# Reshaping a minibinder against MxaH

The target is the MxaH protein from Methylocystaceae.

Target sequence: MMFQYSLIKKMWGPAIIIAGLFLVGCDDDPAPQKQPEAPAALRRDKPVSELPWLQVKDKVDPADWLASREDEESAPEARKDAARDIRRTLVEADGRFYEGQRMIANRAVQVEAMLRENGIKESARSVIEALSGIAQPGEHAGFGETCQHYVTSRVQGLSRPDALALLKRKGLPAPVESDER

Starting binder: SKKEAEKIVLKLFRKLIKIYKKNGYKSTEPLKKYLIKKTKSKLLADKILFFYMGWVQSGGEGNEKKLKNTAKRKVNVLESLGLKEKLIKAIKKN

Predicted structure:
């Protein structure tokens, strides 16, 4: 944390600072990962928006991550507003699906890519909004499983409303990984 | 049968683990290419890759029991999508 210099301008001399300086500011991954599949090496020198997915140990807010991916050239205030709106969407989805916000964001980004590969333009935020809109509060449906059905329907040619109506009519799938995080 | 599909999915996952590690975790494209080769179906490859990446992104640390449970549960998803028998036939044919 960039602590606030504002108050310490004079005494800090003792610092281990150097240490502080920073050493530690090394760009390496500071925390060991439980899973070595990490794209951690891919993050050393890249903006947050270029992260392919959020690891368990990442300190990145999923809403900020999704906002950064939507518009890399937007002003800081506009990005902050987008992040606020997305955070509200993620909180709603978290209350309706089994998965937490990090995984919901991760899977939505995958869905966006899969749809794009099939000529369908829909953002991760739009996917989360759409699927949350047909889930009931407290239902704790499976987000990943719901995504699989949604992508299948859209790729088969159903419009967004028709795919969502089909899912709602059939009922959202239970989380298949209820024993897993 | 569900058991047959489960063995297929689990075997594919184990190969994906090796391929991803050999790739240095740089890209999932080699995983997708392998799955397309084995299933001869972009649709099946995309579905299996989505399942596998879900397990990866959930952060399980090399847990073989979780991998087996995941494979078993994903066969249920394939069946609900009408793809279980298609996967079995594709693997047997190729």

Every structure and change in binding here comes from a computational model judging predicted interfaces, and none is measured.

## Helix 3 and its neighbors

Step 1 swaps the binder's methionine 53 to valine and threonine 70 to lysine. Met53, on helix 3, rests against target Trp53, while Thr70, on helix 4, grazes target Glu177. The pair ranks far lower than the start, which remains the baseline. Val53 still meets the tryptophan and Lys70 pairs with target Glu180, but the binder moves, losing a salt bridge to target Glu177 and a hydrogen bond to target His149. Those losses may outweigh the gains.

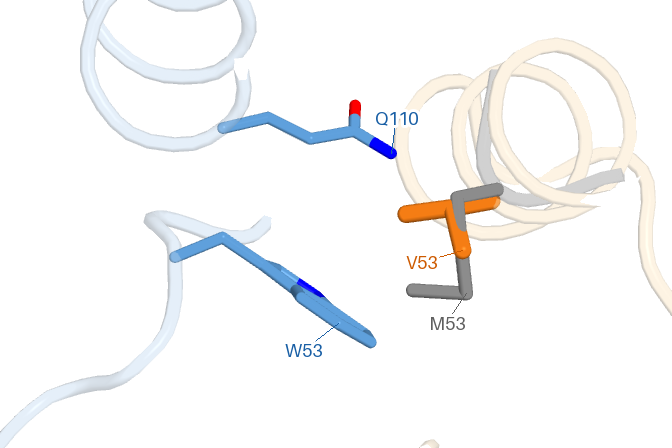
Methionine 53 to valine beside target Trp53 and Gln110, with the old side chain gray, the new orange and the target blue. Only one of the repeated predictions is pictured each time, with dashes for its possible hydrogen bonds; a bond that most other predictions lack is treated as absent in the text.

Step 2 changes lysine 32 to leucine and serine 58 to histidine. Lys32, on helix 2, forms a salt bridge with target Glu117; Ser58 skims target Arg102 and Met103. The design scores far below the baseline. His58 leans on Met103, but Glu117 loses its bridges to binder positions 32 and 42, a plausible cause.

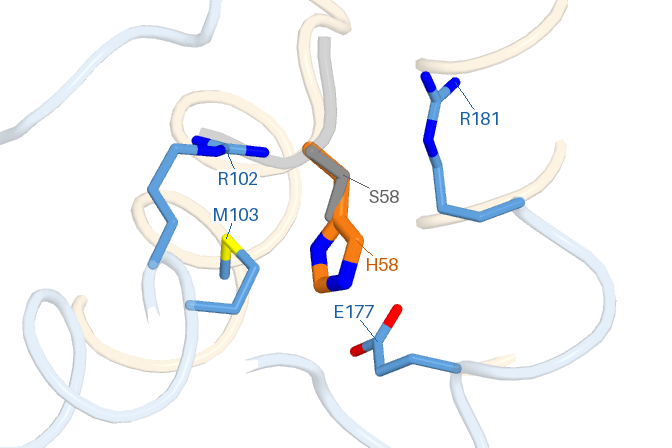
Serine 58 to histidine near target Arg102 and Met103.

Step 3 tries lysine 26 to tyrosine and phenylalanine 50 to leucine. Loop residue Lys26 has no lasting partner, whereas Phe50 sits among target Arg107, Gln110, Val111, Met114, Gly144, Cys147 and Gln148. The swaps are expected to reduce affinity sharply. The binder can no longer be placed reliably, perhaps because nothing makes up for the ring's broad contact.

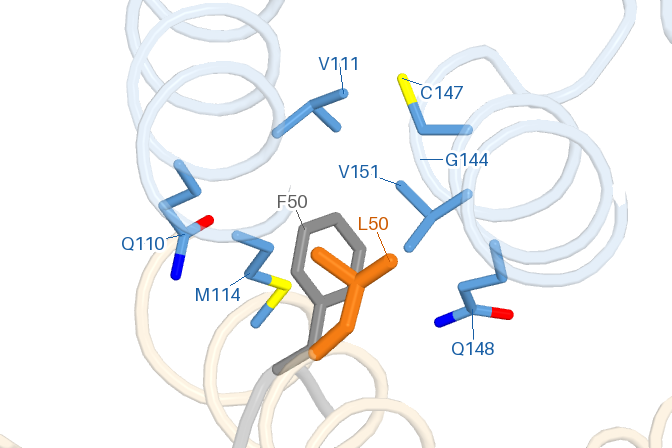
Phenylalanine 50 to leucine among target Val111, Met114 and Gln148.

Step 4 combines serine 58 to asparagine with arginine 73 to methionine. Ser58 lies lightly against target Met103; Arg73 hydrogen-bonds to the backbone of target Val176 and pairs with target Asp179. The ranking hardly moves, so the baseline stays. Asn58 meets Met103 and Met73 stays against Val176, suggesting that the arginine's charge is dispensable.

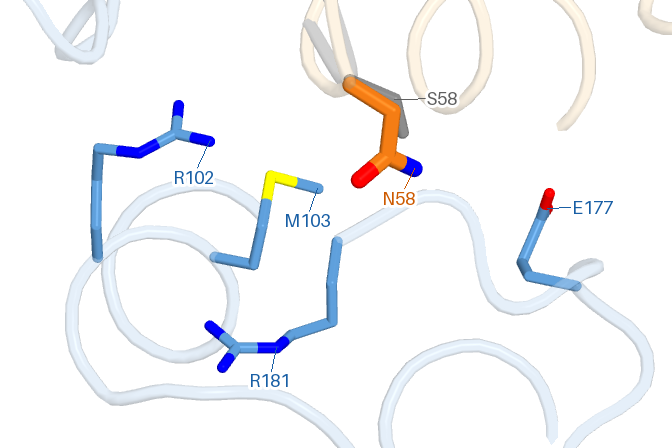
Serine 58 to asparagine near target Arg102 and Met103.

Step 5 swaps phenylalanine 50 to isoleucine, in the pocket by target Met114, and lysine 74 to arginine, where the lysine bridges to target Glu145 and Glu177. This comes out far behind in the prediction, with no dependable binding geometry. Arginine preserves the charge, so the uncompensated loss of the ring is the likelier cause, though neither swap is tested alone.

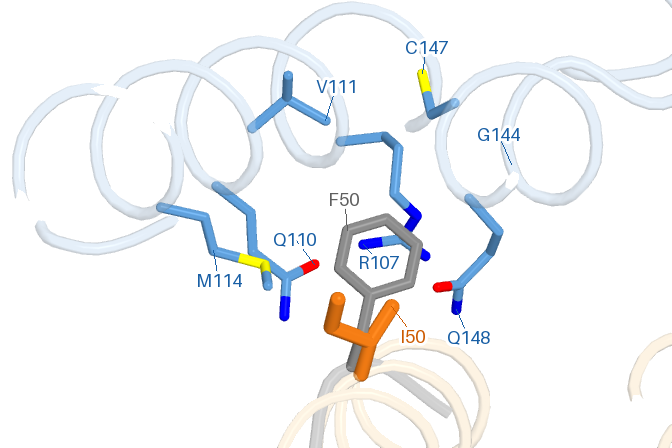
Phenylalanine 50 to isoleucine among target Arg107, Met114 and Gln148.

## Around the rim

Step 6 changes leucine 43 to glutamine on helix 3 and lysine 66 to histidine on helix 4. Neither old residue holds a contact with the target. The design ranks higher, and both swaps enter the baseline. Gln43 only brushes target Thr152 and His66 finds no regular partner. Binder Gln57 gains a backbone hydrogen bond with target Gln35, but other contacts lapse, leaving the improvement unexplained.

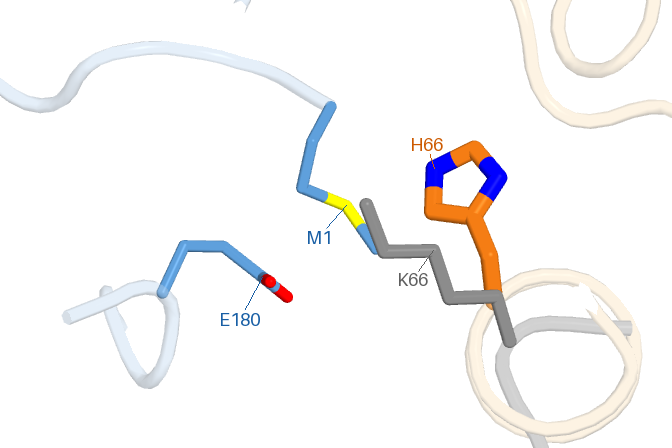
Lysine 66 to histidine with target Met1 and Glu180.

Step 7 tries valine 56 to isoleucine and asparagine 69 to lysine. Val56 nestles against target Pro36 and Trp53, while Asn69 is unengaged. The pair is expected to hurt and is dropped. Ile56 keeps only Trp53, and binder Tyr25 leaves target Pro36 and Glu37. The extra bulk may nudge the binder away from that stretch.

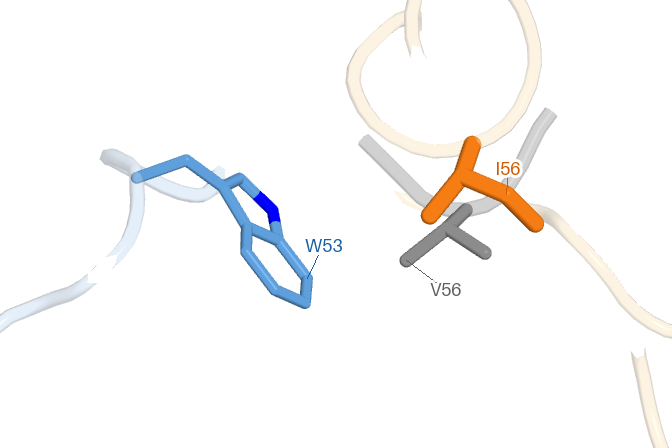
Valine 56 to isoleucine at target Trp53, with the old binder overlaid on the new pose.

## Along the target's Gln148 helix

Step 8 swaps lysine 47 to glutamate and leucine 81 to phenylalanine. Lys47 hydrogen-bonds to target Gln148 and Thr152, and Leu81 lies against target His149 and Thr152. The result scores about level with the baseline and is not kept. Glu47 still bonds to Thr152, and Phe81 covers the leucine's patch, which may be why a charge reversal and a larger side chain pass quietly.

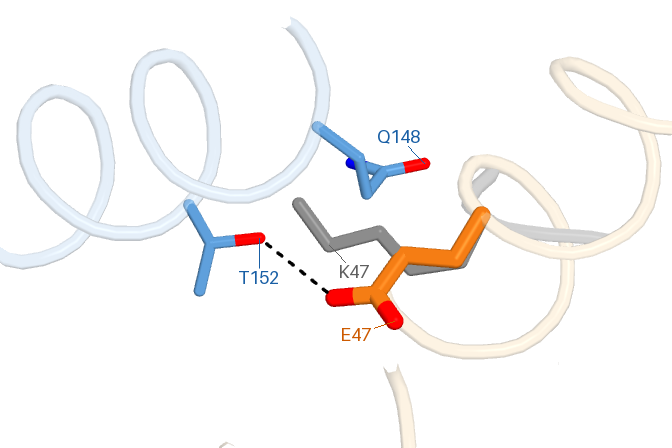
Lysine 47 to glutamate beside target Gln148 and Thr152.

Step 9 changes tyrosine 25 to lysine and leucine 81 to lysine. Tyr25 reaches from a loop to target Pro36 and Glu37; Leu81 covers target His149 and Thr152. This design ranks far lower. Lys25 disengages, and Lys81 offers just a hydrogen bond to His149. Flexible, charged side chains probably replace these nonpolar surfaces poorly, though either swap could dominate.

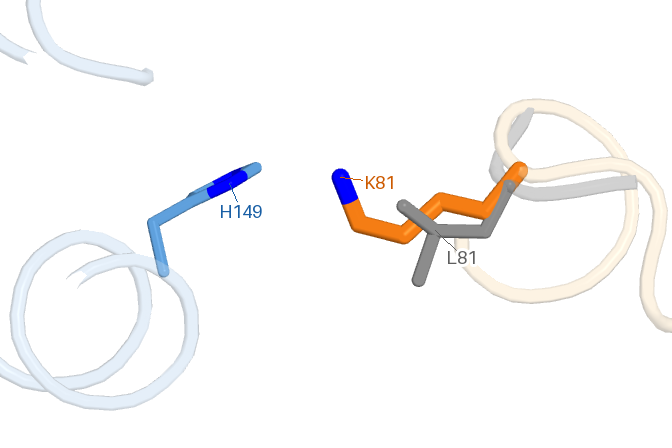
Leucine 81 to lysine beside target His149.

Step 10 pairs phenylalanine 51 to serine with lysine 74 to leucine. Phe51 only grazes target Gln148, and Lys74 forms a salt bridge with target Glu145. The swaps are expected to enhance affinity greatly, and both join the baseline. Ser51 hydrogen-bonds to Gln148, which Leu74 brushes. As the binder resettles, its Lys47 regains a backbone hydrogen bond to Gln148 while losing a side-chain one, and its Phe50 reaches target Cys147 again. A small hydroxyl may suit the glutamine better than a bulky ring, but the credit belongs to the pair.

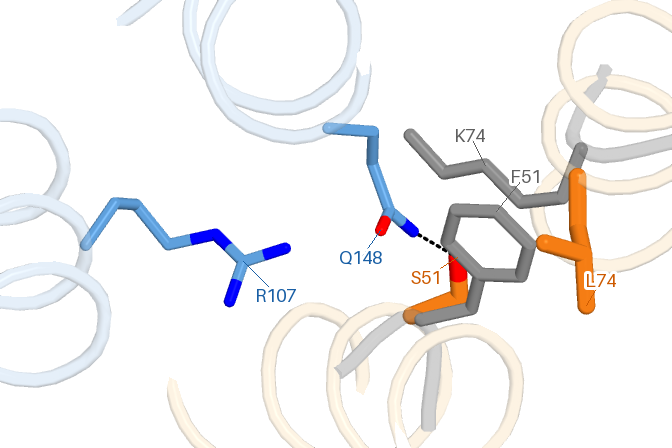
Lysine 74 to leucine and phenylalanine 51 to serine near target Arg107 and Gln148.

## The loop after helix 3 and the outer surfaces

Step 11 tries glutamine 43 to arginine and glutamate 61 to arginine. Gln43 skims target Thr152, and Glu61 skims target Gln33, Lys34 and Pro36. The prediction is essentially unchanged, and so the baseline holds. Arg43 grazes target Gln156 and Arg61 has no partner, so the added positive charge seems to go unused.

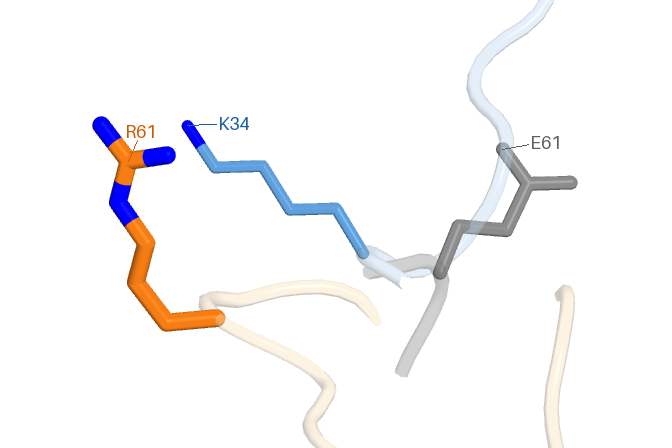
Glutamate 61 to arginine with target Lys34.

Step 12 swaps serine 58 to asparagine and histidine 66 to leucine. In this baseline, Ser58 rests on target Met103 and His66 on target Glu180. The design ranks about even and is set aside. Asn58 keeps its neighbor while Leu66 loses contact, hinting that the touch on Glu180 matters little.

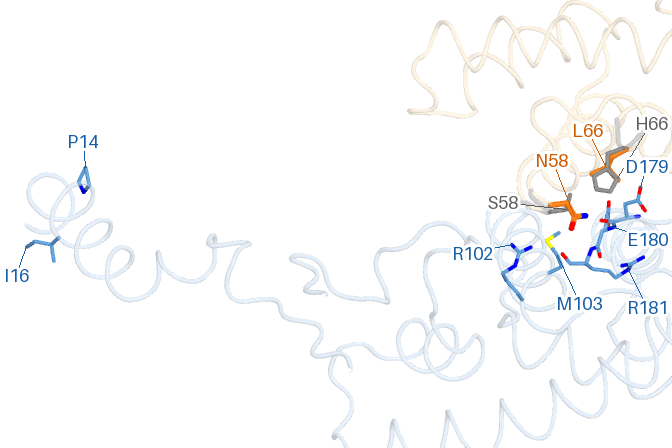
Serine 58 to asparagine and histidine 66 to leucine with target Met103 and Glu180.

Step 13 changes glutamate 6 to tyrosine and arginine 14 to tyrosine, both on helix 1 and off the interface. They are expected neither to help nor to hurt, and are not kept. Neither ring engages MxaH, which likely explains the tie.

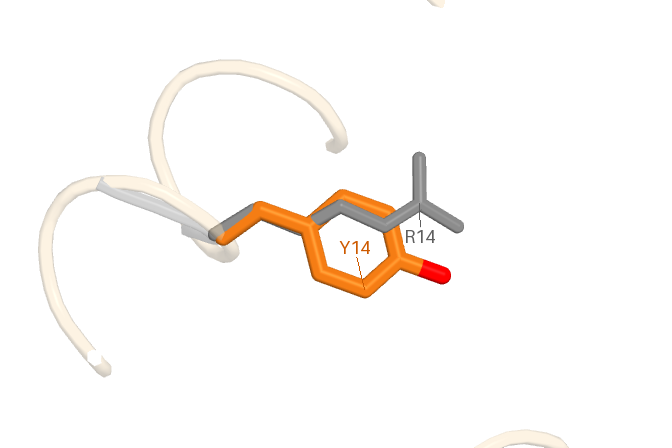
Arginine 14 to tyrosine, with no target residue near enough to draw.

Step 14 makes two loop swaps, glycine 60 to aspartate and glutamate 61 to aspartate. Gly60 is free of the target, and Glu61 faintly meets the stretch around target Lys34. The design scores alongside the baseline, which stays. Neither aspartate finds a stable partner, so both probably face water.

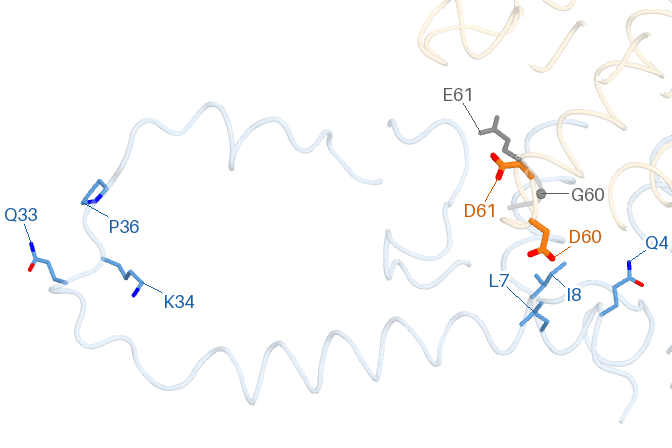
Glutamate 61 to aspartate and glycine 60 to aspartate with target Gln33, Lys34 and Pro36.

Step 15 combines glycine 59 to aspartate with glutamate 64 to methionine. Gly59 brushes target Gln33 and Gln35; Glu64 has no regular contact. The ranking holds steady, and neither swap carries forward. Asp59 meets target Gln55 and hydrogen-bonds to the backbone of target Val56, but lost contacts with target Met103 and Val176 may cancel that gain.

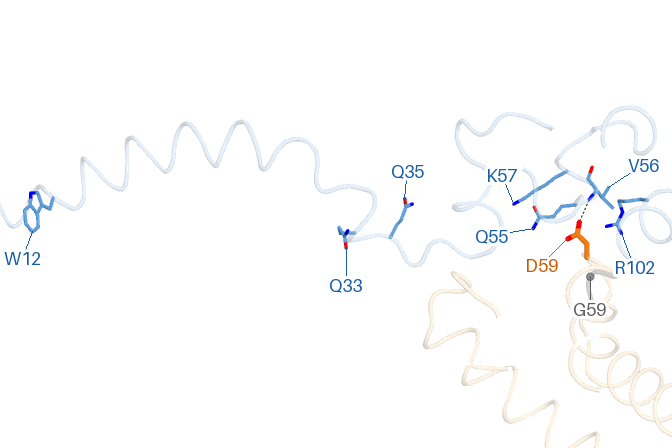
Glycine 59 to aspartate near target Gln55 and Val56.

## The target's Met114 pocket and Val176 loop

Step 16 swaps aspartate 46 to tyrosine and phenylalanine 50 to isoleucine. Asp46 just reaches target Met114, while Phe50 fills the adjoining pocket. The pair comes out roughly even in the prediction and is not adopted. Ile50 retains only target Met114 and Gln148, but Tyr46 spreads over target Met114, Glu117 and Val151 and hydrogen-bonds to Glu117 and Asn118. The new ring may compensate for the old, although the baseline has also changed since step 5.

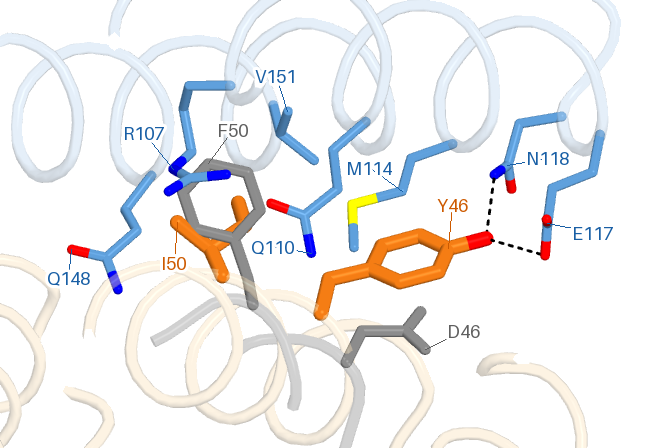
Phenylalanine 50 to isoleucine and aspartate 46 to tyrosine by target Met114, Glu117 and Asn118.

Step 17 tries phenylalanine 50 to asparagine and arginine 73 to phenylalanine. Phe50 occupies that same pocket, and Arg73 lies along target Glu145 and Val176. The design scores far below the baseline. The binder docks differently, with Asn50 bonding to target His149 and Phe73 moving over to target Val111 and Met114. A small polar residue probably cannot hold the original arrangement.

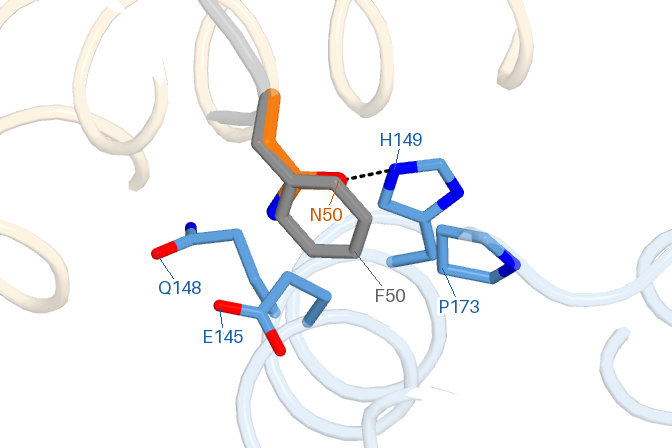
Phenylalanine 50 to asparagine near target Glu145 and His149, with the old binder overlaid on the new pose.

Step 18 changes arginine 14 to tyrosine, away from the interface, and arginine 73 to asparagine, where the arginine meets target Glu145 and Val176. It ranks about the same, leaving the baseline in place. Tyr14 stays unengaged, while Asn73 keeps both neighbors, adds target Pro175 and bonds to the Val176 backbone, apparently an adequate substitute.

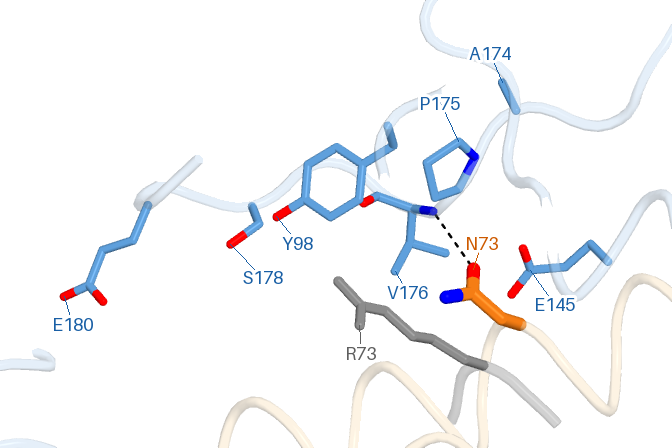
Arginine 73 to asparagine among target Glu145, Pro175 and Val176.

## The whole interface

The best design comes from step 10 and carries Gln43, Ser51, His66 and Leu74. It ranks far higher than the start, and its interface is predicted with confidence.

Final binder: SKKEAEKIVLKLFRKLIKIYKKNGYKSTEPLKKYLIKKTKSKQLADKILFSYMGWVQSGGEGNEKHLKNTAKRLVNVLESLGLKEKLIKAIKKN

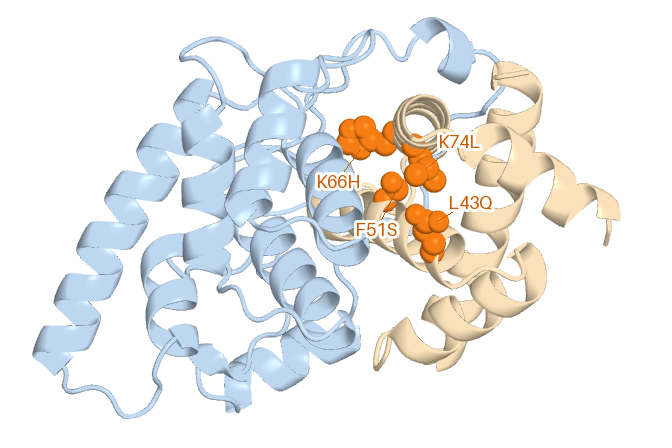
The final complex, with the target pale blue, the binder pale orange and side chains that differ from the start as orange spheres.

The predictions favor an aromatic anchor at binder position 50, in the pocket lined by target Val111, Met114 and Cys147. A smaller residue there breaks even only in the design that also has Tyr46. They also favor a small hydrogen-bonding residue at 51, facing target Gln148, together with leucine at 74. Gln43 and His66 help as a pair, for unclear reasons.

Around that center, the preferred binder keeps Lys32 opposite target Glu117, Tyr25 on target Pro36, Val56 and Gln57 against target Trp53, and a hydrophobic residue at 81 over target His149 and Thr152. Binder position 73 accepts several side chains that stay on target Val176, and the swaps tried on helix 1 and at loop positions 59 to 61 make little difference. With the caution that every swap came paired with another, the predictions argue against shrinking the anchor without compensation, removing the positive charge at 32, putting lysines at 25 and 81, or disturbing the fit of binder Met53 and Val56.